Student: The target is NAD(+) kinase from Metallosphaera: MKLKIISKESPQVYPLVSKAKSIAESLGYIIDETNPDIVIAIGGDGTLLRAIDFGKPIITVKAGRRSFLMDVDPQDMENVLKRLKEGDYYVYEYPLLRVSYGNIAKEVFNEAGILYDEPESIIVTAHFQETSFTSEGDGILVSTPQGSTGWSMSITGVYLGVPNALEISLVSPILSAVKSLIVPRTRIKLVMESKGYDQKARIVADGNVIGHVKPGDVVEITPSRNAIVYRFFKIDPLRGISPWRK

The starting nanobody, numbered sequentially along its chain, is: QVQLVESGGGLVQTGGSLRLSCAASGRTESIFAMGWFRQAPGKEREFVSSILLSGGHTFYANSVKGRFTISRDNAKNTVYLQMNSLKAEDTAVYYCAANTSTGPRINKPDSYDYWGQGTQVTVSS

The predicted pose of the binder on its target:
């Protein structure tokens, strides 16, 4: 079984990577950077997002503060790799989105959308199925179920606990009683509308600016594949957002 | 509600091949994984192979890896098990199984919610 190990780029993490490679090789795993069977991500959510691009099953290893999706303590690495050989793990799928604009196309784990660039409101229309919704404010994000505990949670306060739905999150909407729409997992077009003068807005995906749009431009957000994550320990999707914390 | 029907079992000589089929009906859009387990007389039901229906990712027991191939036809709601280089120890009743939620222990029978009736595979020398 061939493993690729990727990590948070930090001196504190490099010893964990070296130890993980040594343990894996002692157990008969092959380290293969080009054609792995499994990607091990040592770090936090940013390292997980990088691991997704390889299109292989992912094992997540903590390197500092816990996040919702980091599973394995480094201390448990040897036992986890033994269990991996035995098929002793839980198989999770996380539905991804794909954001497209012009020549830009990117898989999205948490959210994508259109956000304001200058400190002025923008008008964005979300088209989905046979309907649409227009909002003026700071923008619109489309969140996956697993992404609903991230940026979208800070905006709407909504946890999306079902896999076949998306959250359309309205960012600082002007004079709106609606803050979010829960819709089926479907194609969504976001259209930046004209206010009668030149404006520019940002296209964001998983916390990064990936491009810019102007009035009339269309950003497509479509269902994509599912990411596969192997877990070895119990998951609590609400732990990181509970008001009671230890 | 999911119903599973196996076919393709039978008698075959050592070194031979068989292809098992499992057709799913009912609420097939809810299926996360489909797979095969087998039970020989006097033994516990053991994992053979599984496939995730969304992306076609496959899992194999070590005893069958390289000899058996699982595949799917989502248009027909059917999963296949191609069994090559059959051995006497492959003799068992083969059961199709399906589960409908993410997070299963893919190689454990109690992670699967729906079961077929089973099909006999007999490998003779």
């Amino acid at each position: 079984m061939k493993l690729k190990i990727i990590s948070k780029e930090s001196p504190q993490v490099y010893p964990l990577v070296s130890k993980a490679k040594s343990i894996a090789e002692s157990l008969g795993y092959i380290i293969d950077e080009t054609n792995p069977d499994i990607v091990i991500a040592i770090g936090g959510d940013g390292t997980l997002l990088r691991a997704i691009d390889f299109g292989k099953p992912i094992i997540t290893v903590k390197a500092g503060r816990r996040s919702f999706l980091m599973d394995v303590d480094p201390q448990d690495m040897e036992n986890v790799l033994k269990r991996l050989k035995e098929g002793d793990y839980y198989v999770y799928e996380y539905p991804l989105l794909r954001v497209s604009y012009g020549n830009i196309a990117k898989e999205v784990f948490n959210e994508a959308g259109i956000l304001y660039d200058e400190p002025e409101s923008i008008i964005v229309t979300a088209h989905f199925q046979e309907t649409s919704f227009t909002s003026e404010g700071d923008g619109i994000l489309v969140s996956t179920p697993q992404g609903s505990t991230g940026w979208s949670m800070s905006i709407t306060g909504v946890y999306l606990g079902v896999p076949n739905a998306l959250e359309i999150s309205l960012v600082s909407p002007i004079l709106s009683a609606v803050k979010s729409l829960i819709v089926p997992r479907t194609r969504i077009k976001l259209v930046m509308e004209s206010k009668g003068y030149d404006q520019k807005a940002r296209i964001v995906a998983d916390g990064n600016v990936i491009g810019h749009v102007k009035p009339g431009d269309v950003v497509e957000i479509t269902p994509s594949r599912n990411a596969i994550v192997y877990r070895f320990f119990k998951i609590d999707p609400l732990r990181g957002i509970s008001p009671w914390r230890k | 509600q999911v119903q599973l029907v196996e076919s393709g079992g039978g008698l075959v000589q050592t070194g031979g091949s068989l292809r098992l089929s499992c057709a799913a009906s009912g609420r097939t859009e809810s299926i996360f994984a489909m797979g095969w387990f087998r039970q020989a007389p006097g033994k516990e039901r053991e994992f053979v192979s599984s496939i995730l229906l969304s992306g076609g990712h496959t899992f194999y027991a070590n005893s069958v890896k390289g000899r058996f191939t699982i595949s799917r036809d989502n248009a027909k709601n059917t999963v296949y098990l191609q069994m090559n280089s059959l051995k006497a120890e492959d003799t068992a009743v083969y059961y199709c199984a399906a589960n409908t939620s993410t997070g299963p222990r893919i190689n454990k029978p109690d992670s699967y919610d729906y079961w077929g009736q089973g099909t006999q595979v007999t490998v003779s020398s």

Tutor: Every structure, gain, loss and tie discussed here is a computed estimate rather than a measurement.

Student: What does F32W + S54A + G103A + R105L do to the nanobody?

Tutor: It is computed to be strongly unfavorable, with no reliable placement on the target. Originally, F32 in CDR1 rests against target V91 and E93, and S54 in CDR2 hydrogen-bonds to E93 and N226. In CDR3, G103 skims target Y90 to Y92, while R105 forms a salt bridge with D88. No edit can be blamed individually.

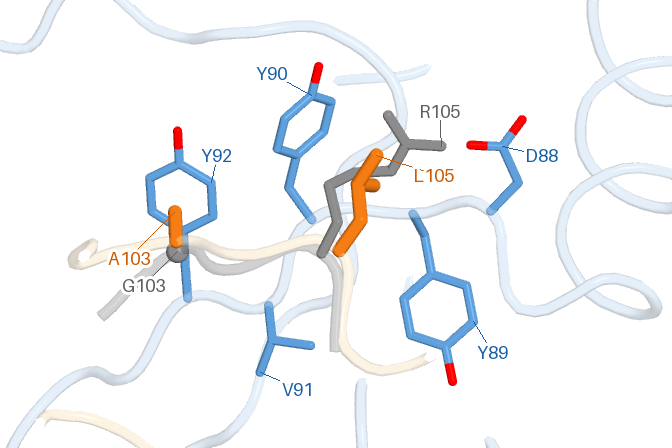
R105L and G103A near target D88 to Y92, with old side chains gray, new ones orange and target residues blue. Dashes in these pictures mark polar contacts in a single prediction; the text goes by what most predictions agree on, which may be fewer bonds.

Student: And P104V, in CDR3?

Tutor: The prediction is essentially unchanged. Valine, like proline, bonds through its backbone to the backbone of target V91, so the side chain seems secondary. The starting design remains the incumbent, our best so far.

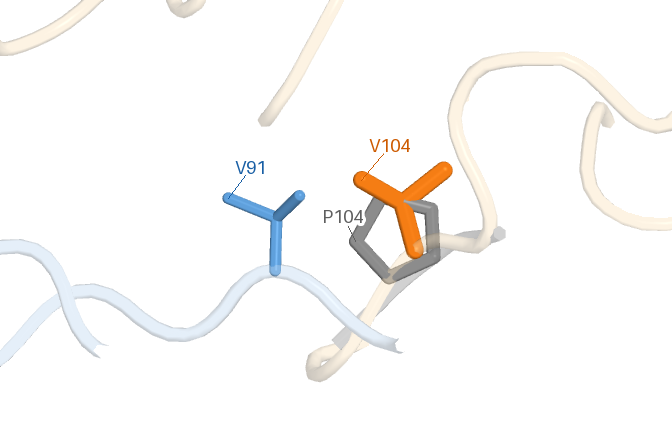
P104V beside target V91.

Student: What about R105G alone?

Tutor: That is a large predicted loss, leaving no trustworthy pose. Glycine gives up arginine's salt bridge to target D88 and its packing against Y90, and may also loosen the loop.

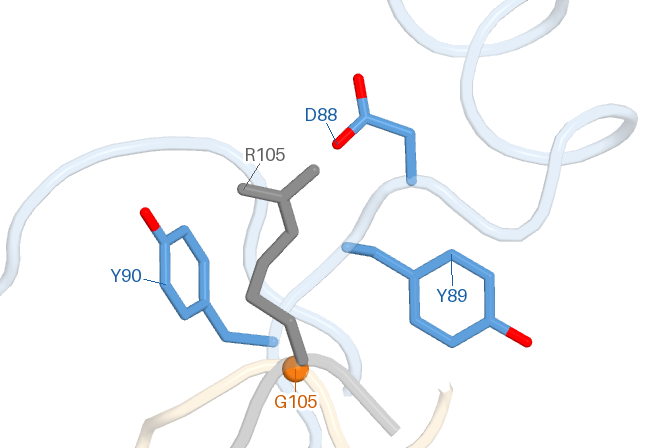
R105G, overlaid on the earlier design's pose, near target D88, Y89 and Y90.

Student: How does G55T fare in CDR2?

Tutor: It comes out ahead in the prediction and becomes the incumbent. Glycine makes no lasting contact, whereas threonine hydrogen-bonds to target E93 and nestles against E93, N226 and I228. A small branched side chain apparently fills unused space.

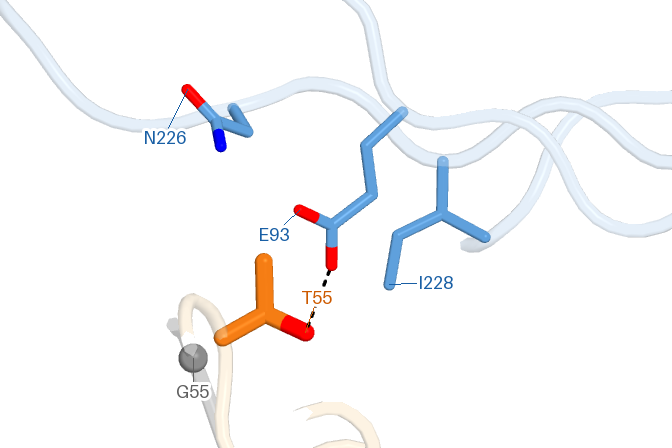
G55T with target E93, N226 and I228.

Student: What happens when T102N is added in CDR3?

Tutor: The design is more likely to bind, by the model, so the edit is kept. Threonine only grazes target Y92, but asparagine lies against it and hydrogen-bonds to the backbone of E93. Its amide suits the edge of a strand, which plausibly outweighs binder F32 losing touch with V91.

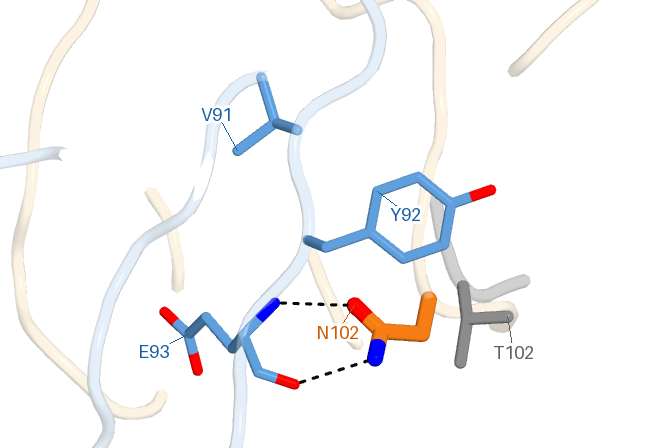
T102N alongside target V91, Y92 and E93.

Student: And M34I + L53W + T100V + P104S?

Tutor: This is a predicted gain, and the whole set carries forward. Binder positions 34, 53 and 100 have no persistent target contact before or after, and S104 keeps the backbone bond to V91. Elsewhere, binder F32 regains target V91 and L52 picks up I228, while N107 loses its bond to the E86 backbone. The loops may settle differently, but no single edit can take the credit.

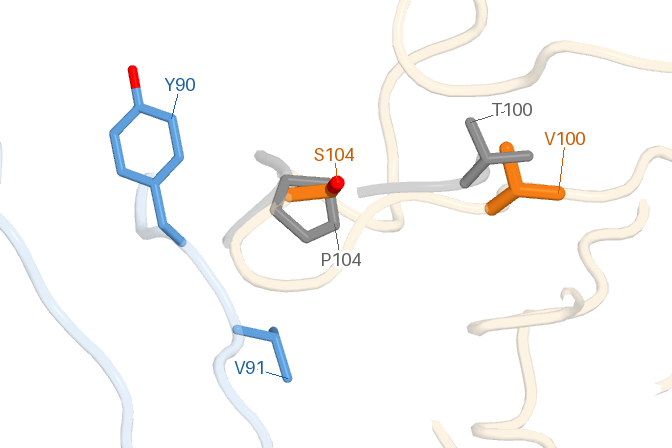
P104S and T100V, with target Y90 and V91.

Student: What does T55V do?

Tutor: It comes out level in the prediction, so T55 stays. Valine loses the hydrogen bond to target E93 but still fits against E93, N226 and I228. Threonine's advantage over glycine therefore probably owes more to its shape than to its hydroxyl.

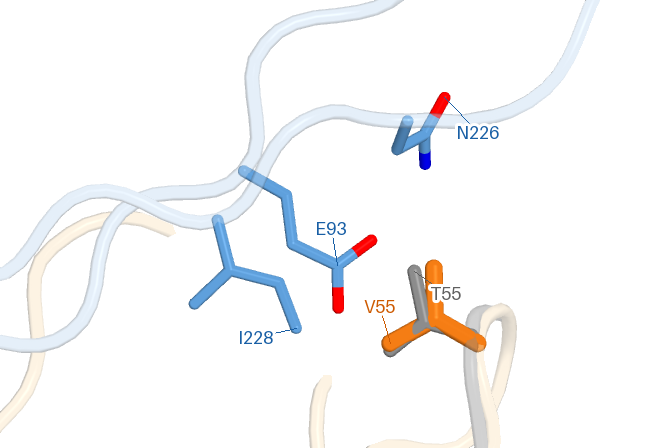
T55V next to target E93, N226 and I228.

Student: How about G103L, in CDR3?

Tutor: It falls far behind in the prediction. In the incumbent, G103 makes a backbone hydrogen bond with target V91. Leucine reaches Y90, Y92 and I235, but that bond disappears, as does binder N102's bond to E93. The added bulk seems to push the loop off the strand.

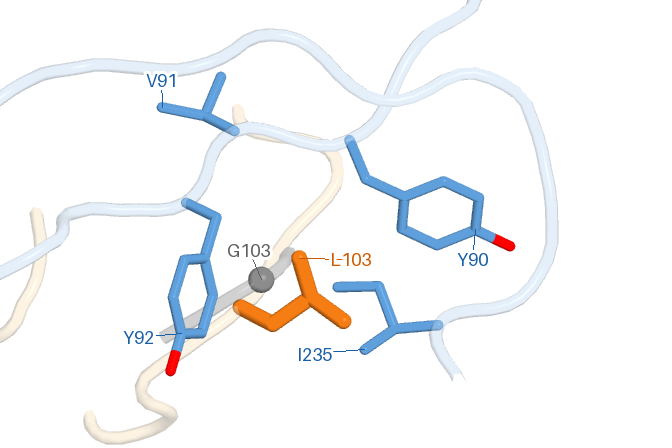
G103L among target Y90, V91, Y92 and I235.

Student: What comes of F32Q + T55H + H57F + N102K?

Tutor: The design is much less likely to bind, by the model, and has no dependable pose. The edits alter F32, T55 and N102, which all touch target E93. They also replace H57 in CDR2, which sits against target P57 and I228 and hydrogen-bonds to Y230, a bond phenylalanine's ring cannot make. Their separate effects are unknown.

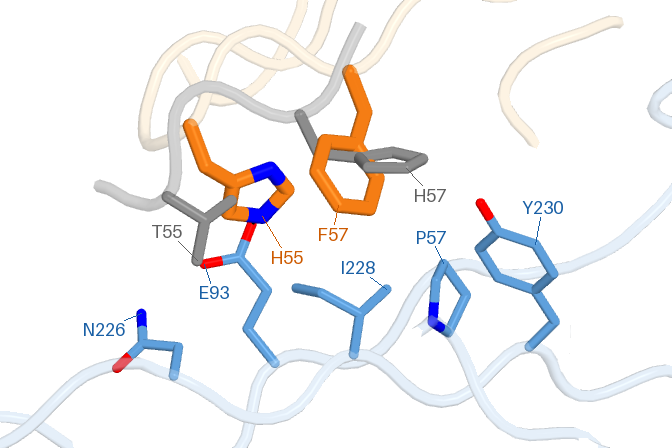
T55H and H57F, with target P57, E93, N226, I228 and Y230.

Student: And S111D, in CDR3?

Tutor: It is computed to be neutral and is not adopted. Neither serine nor aspartate holds any contact with the target, so the new charge presumably has little to act on.

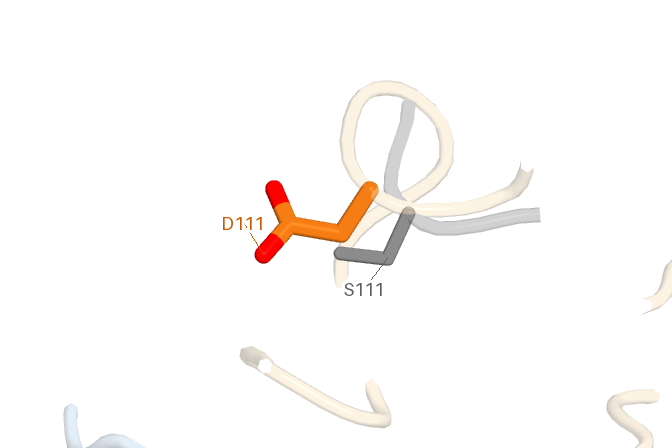
S111D, with no target residue near enough to be drawn.

Student: What about N102H?

Tutor: That edit is computed to be unfavorable. Asparagine touches target E93 and bonds to its backbone, while histidine merely brushes V91 and E93. The ring is polar too, but probably cannot reproduce the amide's geometry.

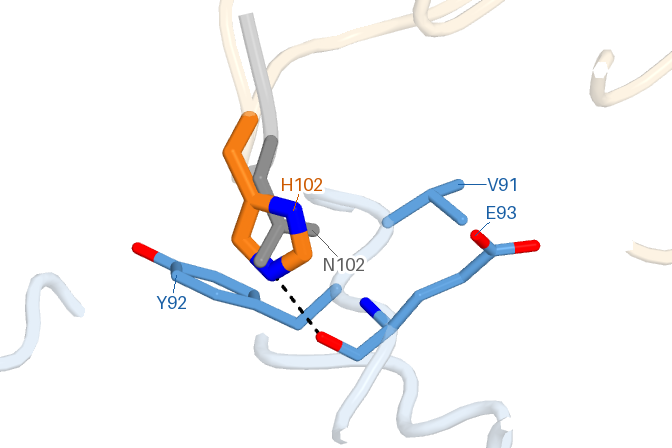
N102H near target V91, Y92 and E93.

Student: How does S54K fare in CDR2?

Tutor: The prediction shows no real change, and S54 stays. The incumbent's serine hydrogen-bonds to target N226, whereas lysine makes only glancing contact with E93, N164 and N226. That bond looks dispensable, and no salt bridge to E93 replaces it.

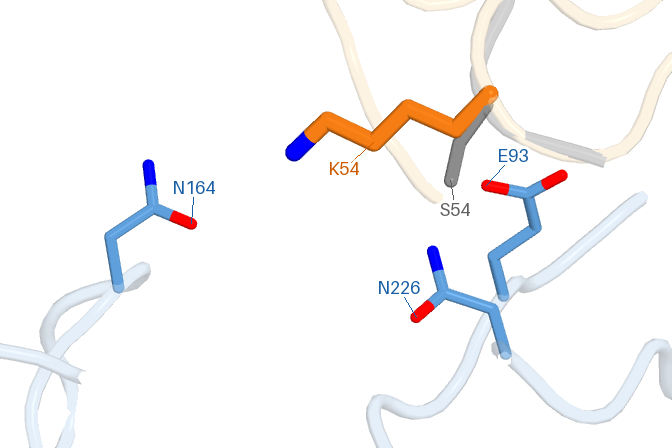
S54K with target E93, N164 and N226.

Student: What does G103Q do?

Tutor: It brings a large predicted loss. Glutamine leans on target Y92, but the backbone bonds from binder 103 to V91 and from N102 to E93 both vanish, just as with leucine. Since polar and nonpolar replacements act alike, the likely problem is their size or a backbone shape that needs glycine.

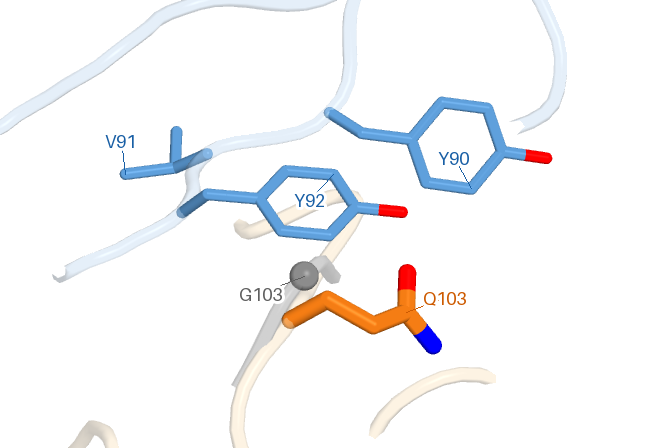
G103Q beside target Y90, V91 and Y92.

Student: And L52I + S54D + G103L + I106F?

Tutor: This design lands far behind in the prediction, without a credible pose. In the incumbent, L52 in CDR2 touches target V91, E93 and I228, S54 bonds to N226, and I106 in CDR3 rests on V91. G103L is heavily penalized on its own and could suffice here, so we learn little about the other edits.

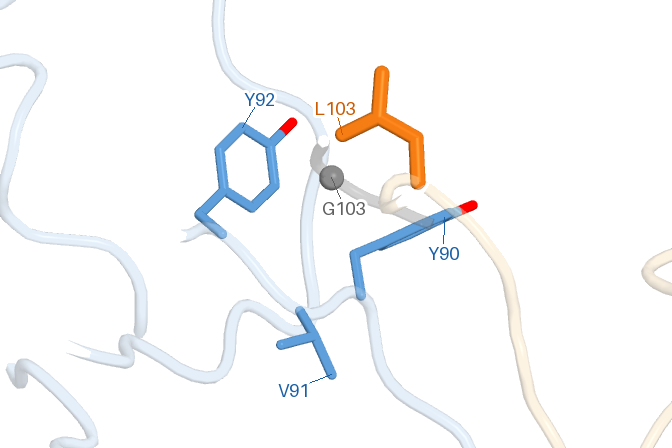
G103L with target Y90, V91 and Y92.

Student: What happens with N102R + R105S + I106S + N107H?

Tutor: The set is computed to be highly unfavorable, and its placement is uncertain. It replaces much of CDR3's grip: N102's bond to target E93, R105's packing and hydrogen bond with Y90, I106's nonpolar contact with V91, and N107's bond to the G87 backbone. Other substitutions at 102 and 105 fare poorly alone, but these particular edits cannot be separated.

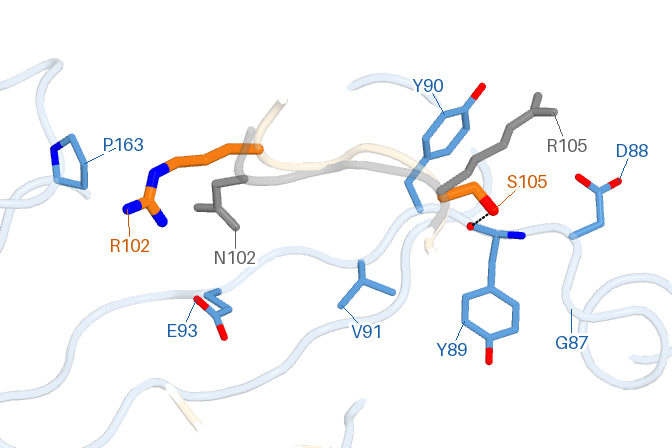
R105S and N102R, with target G87 to V91, E93 and P163.

Student: How about S54N?

Tutor: It is roughly a tie in the prediction and is not retained. Asparagine only skims target E93 and N226, giving up serine's bond to N226. As with lysine, the position appears tolerant.

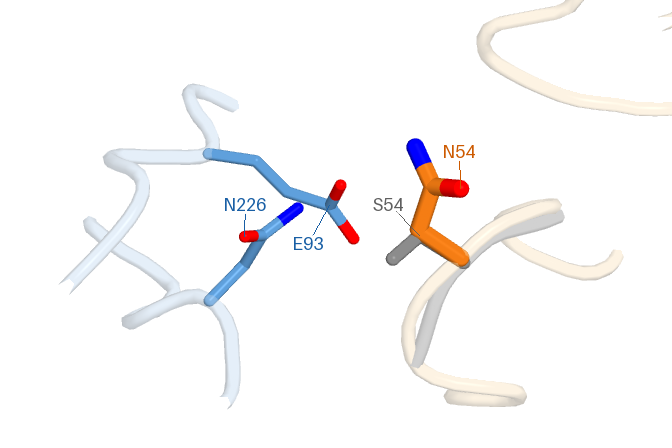
S54N near target E93 and N226.

Student: Which design is best overall?

Tutor: The incumbent, carrying M34I + L53W + G55T + T100V + T102N + P104S. It comes out far ahead of the start in the prediction, with a confidently modelled interface. Its sequence is: QVQLVESGGGLVQTGGSLRLSCAASGRTESIFAIGWFRQAPGKEREFVSSILWSTGHTFYANSVKGRFTISRDNAKNTVYLQMNSLKAEDTAVYYCAANVSNGSRINKPDSYDYWGQGTQVTVSS

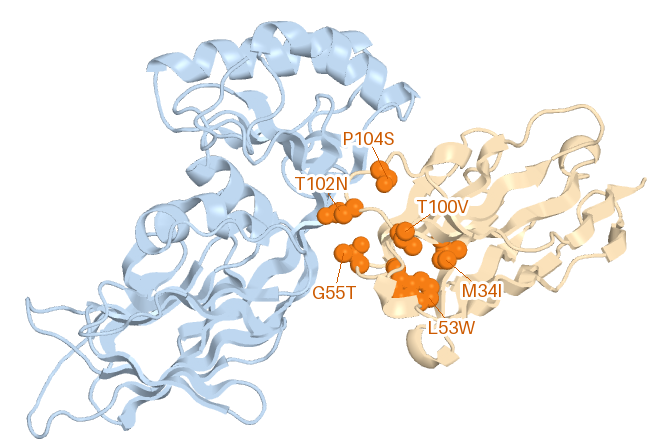
The final complex, with the target pale blue, the binder pale orange and side chains that differ from the start as orange spheres.

Student: So what does this target want from a binder?

Tutor: The predictions favor a CDR3 lying closely along the target strand from Y90 to E93. That means asparagine at binder 102 to reach the E93 backbone, glycine at 103 to pair with V91, and arginine at 105 against Y90. Position 104 contributes its backbone and accepts proline, valine or serine. In CDR2, a small branched residue at 55, threonine or valine, fits against target E93, N226 and I228.

Binder F32, L52, F59 and I106 supply nonpolar contact around target V91, while H57 bonds to Y230 and N107 to G87, although none is tested alone. Positions 54 and 111 tolerate the single edits tried. The predictions argue against bulk at 103, histidine at 102 and stripping the side chain from 105: extra contact does not appear to repay lost backbone hydrogen bonds along this strand.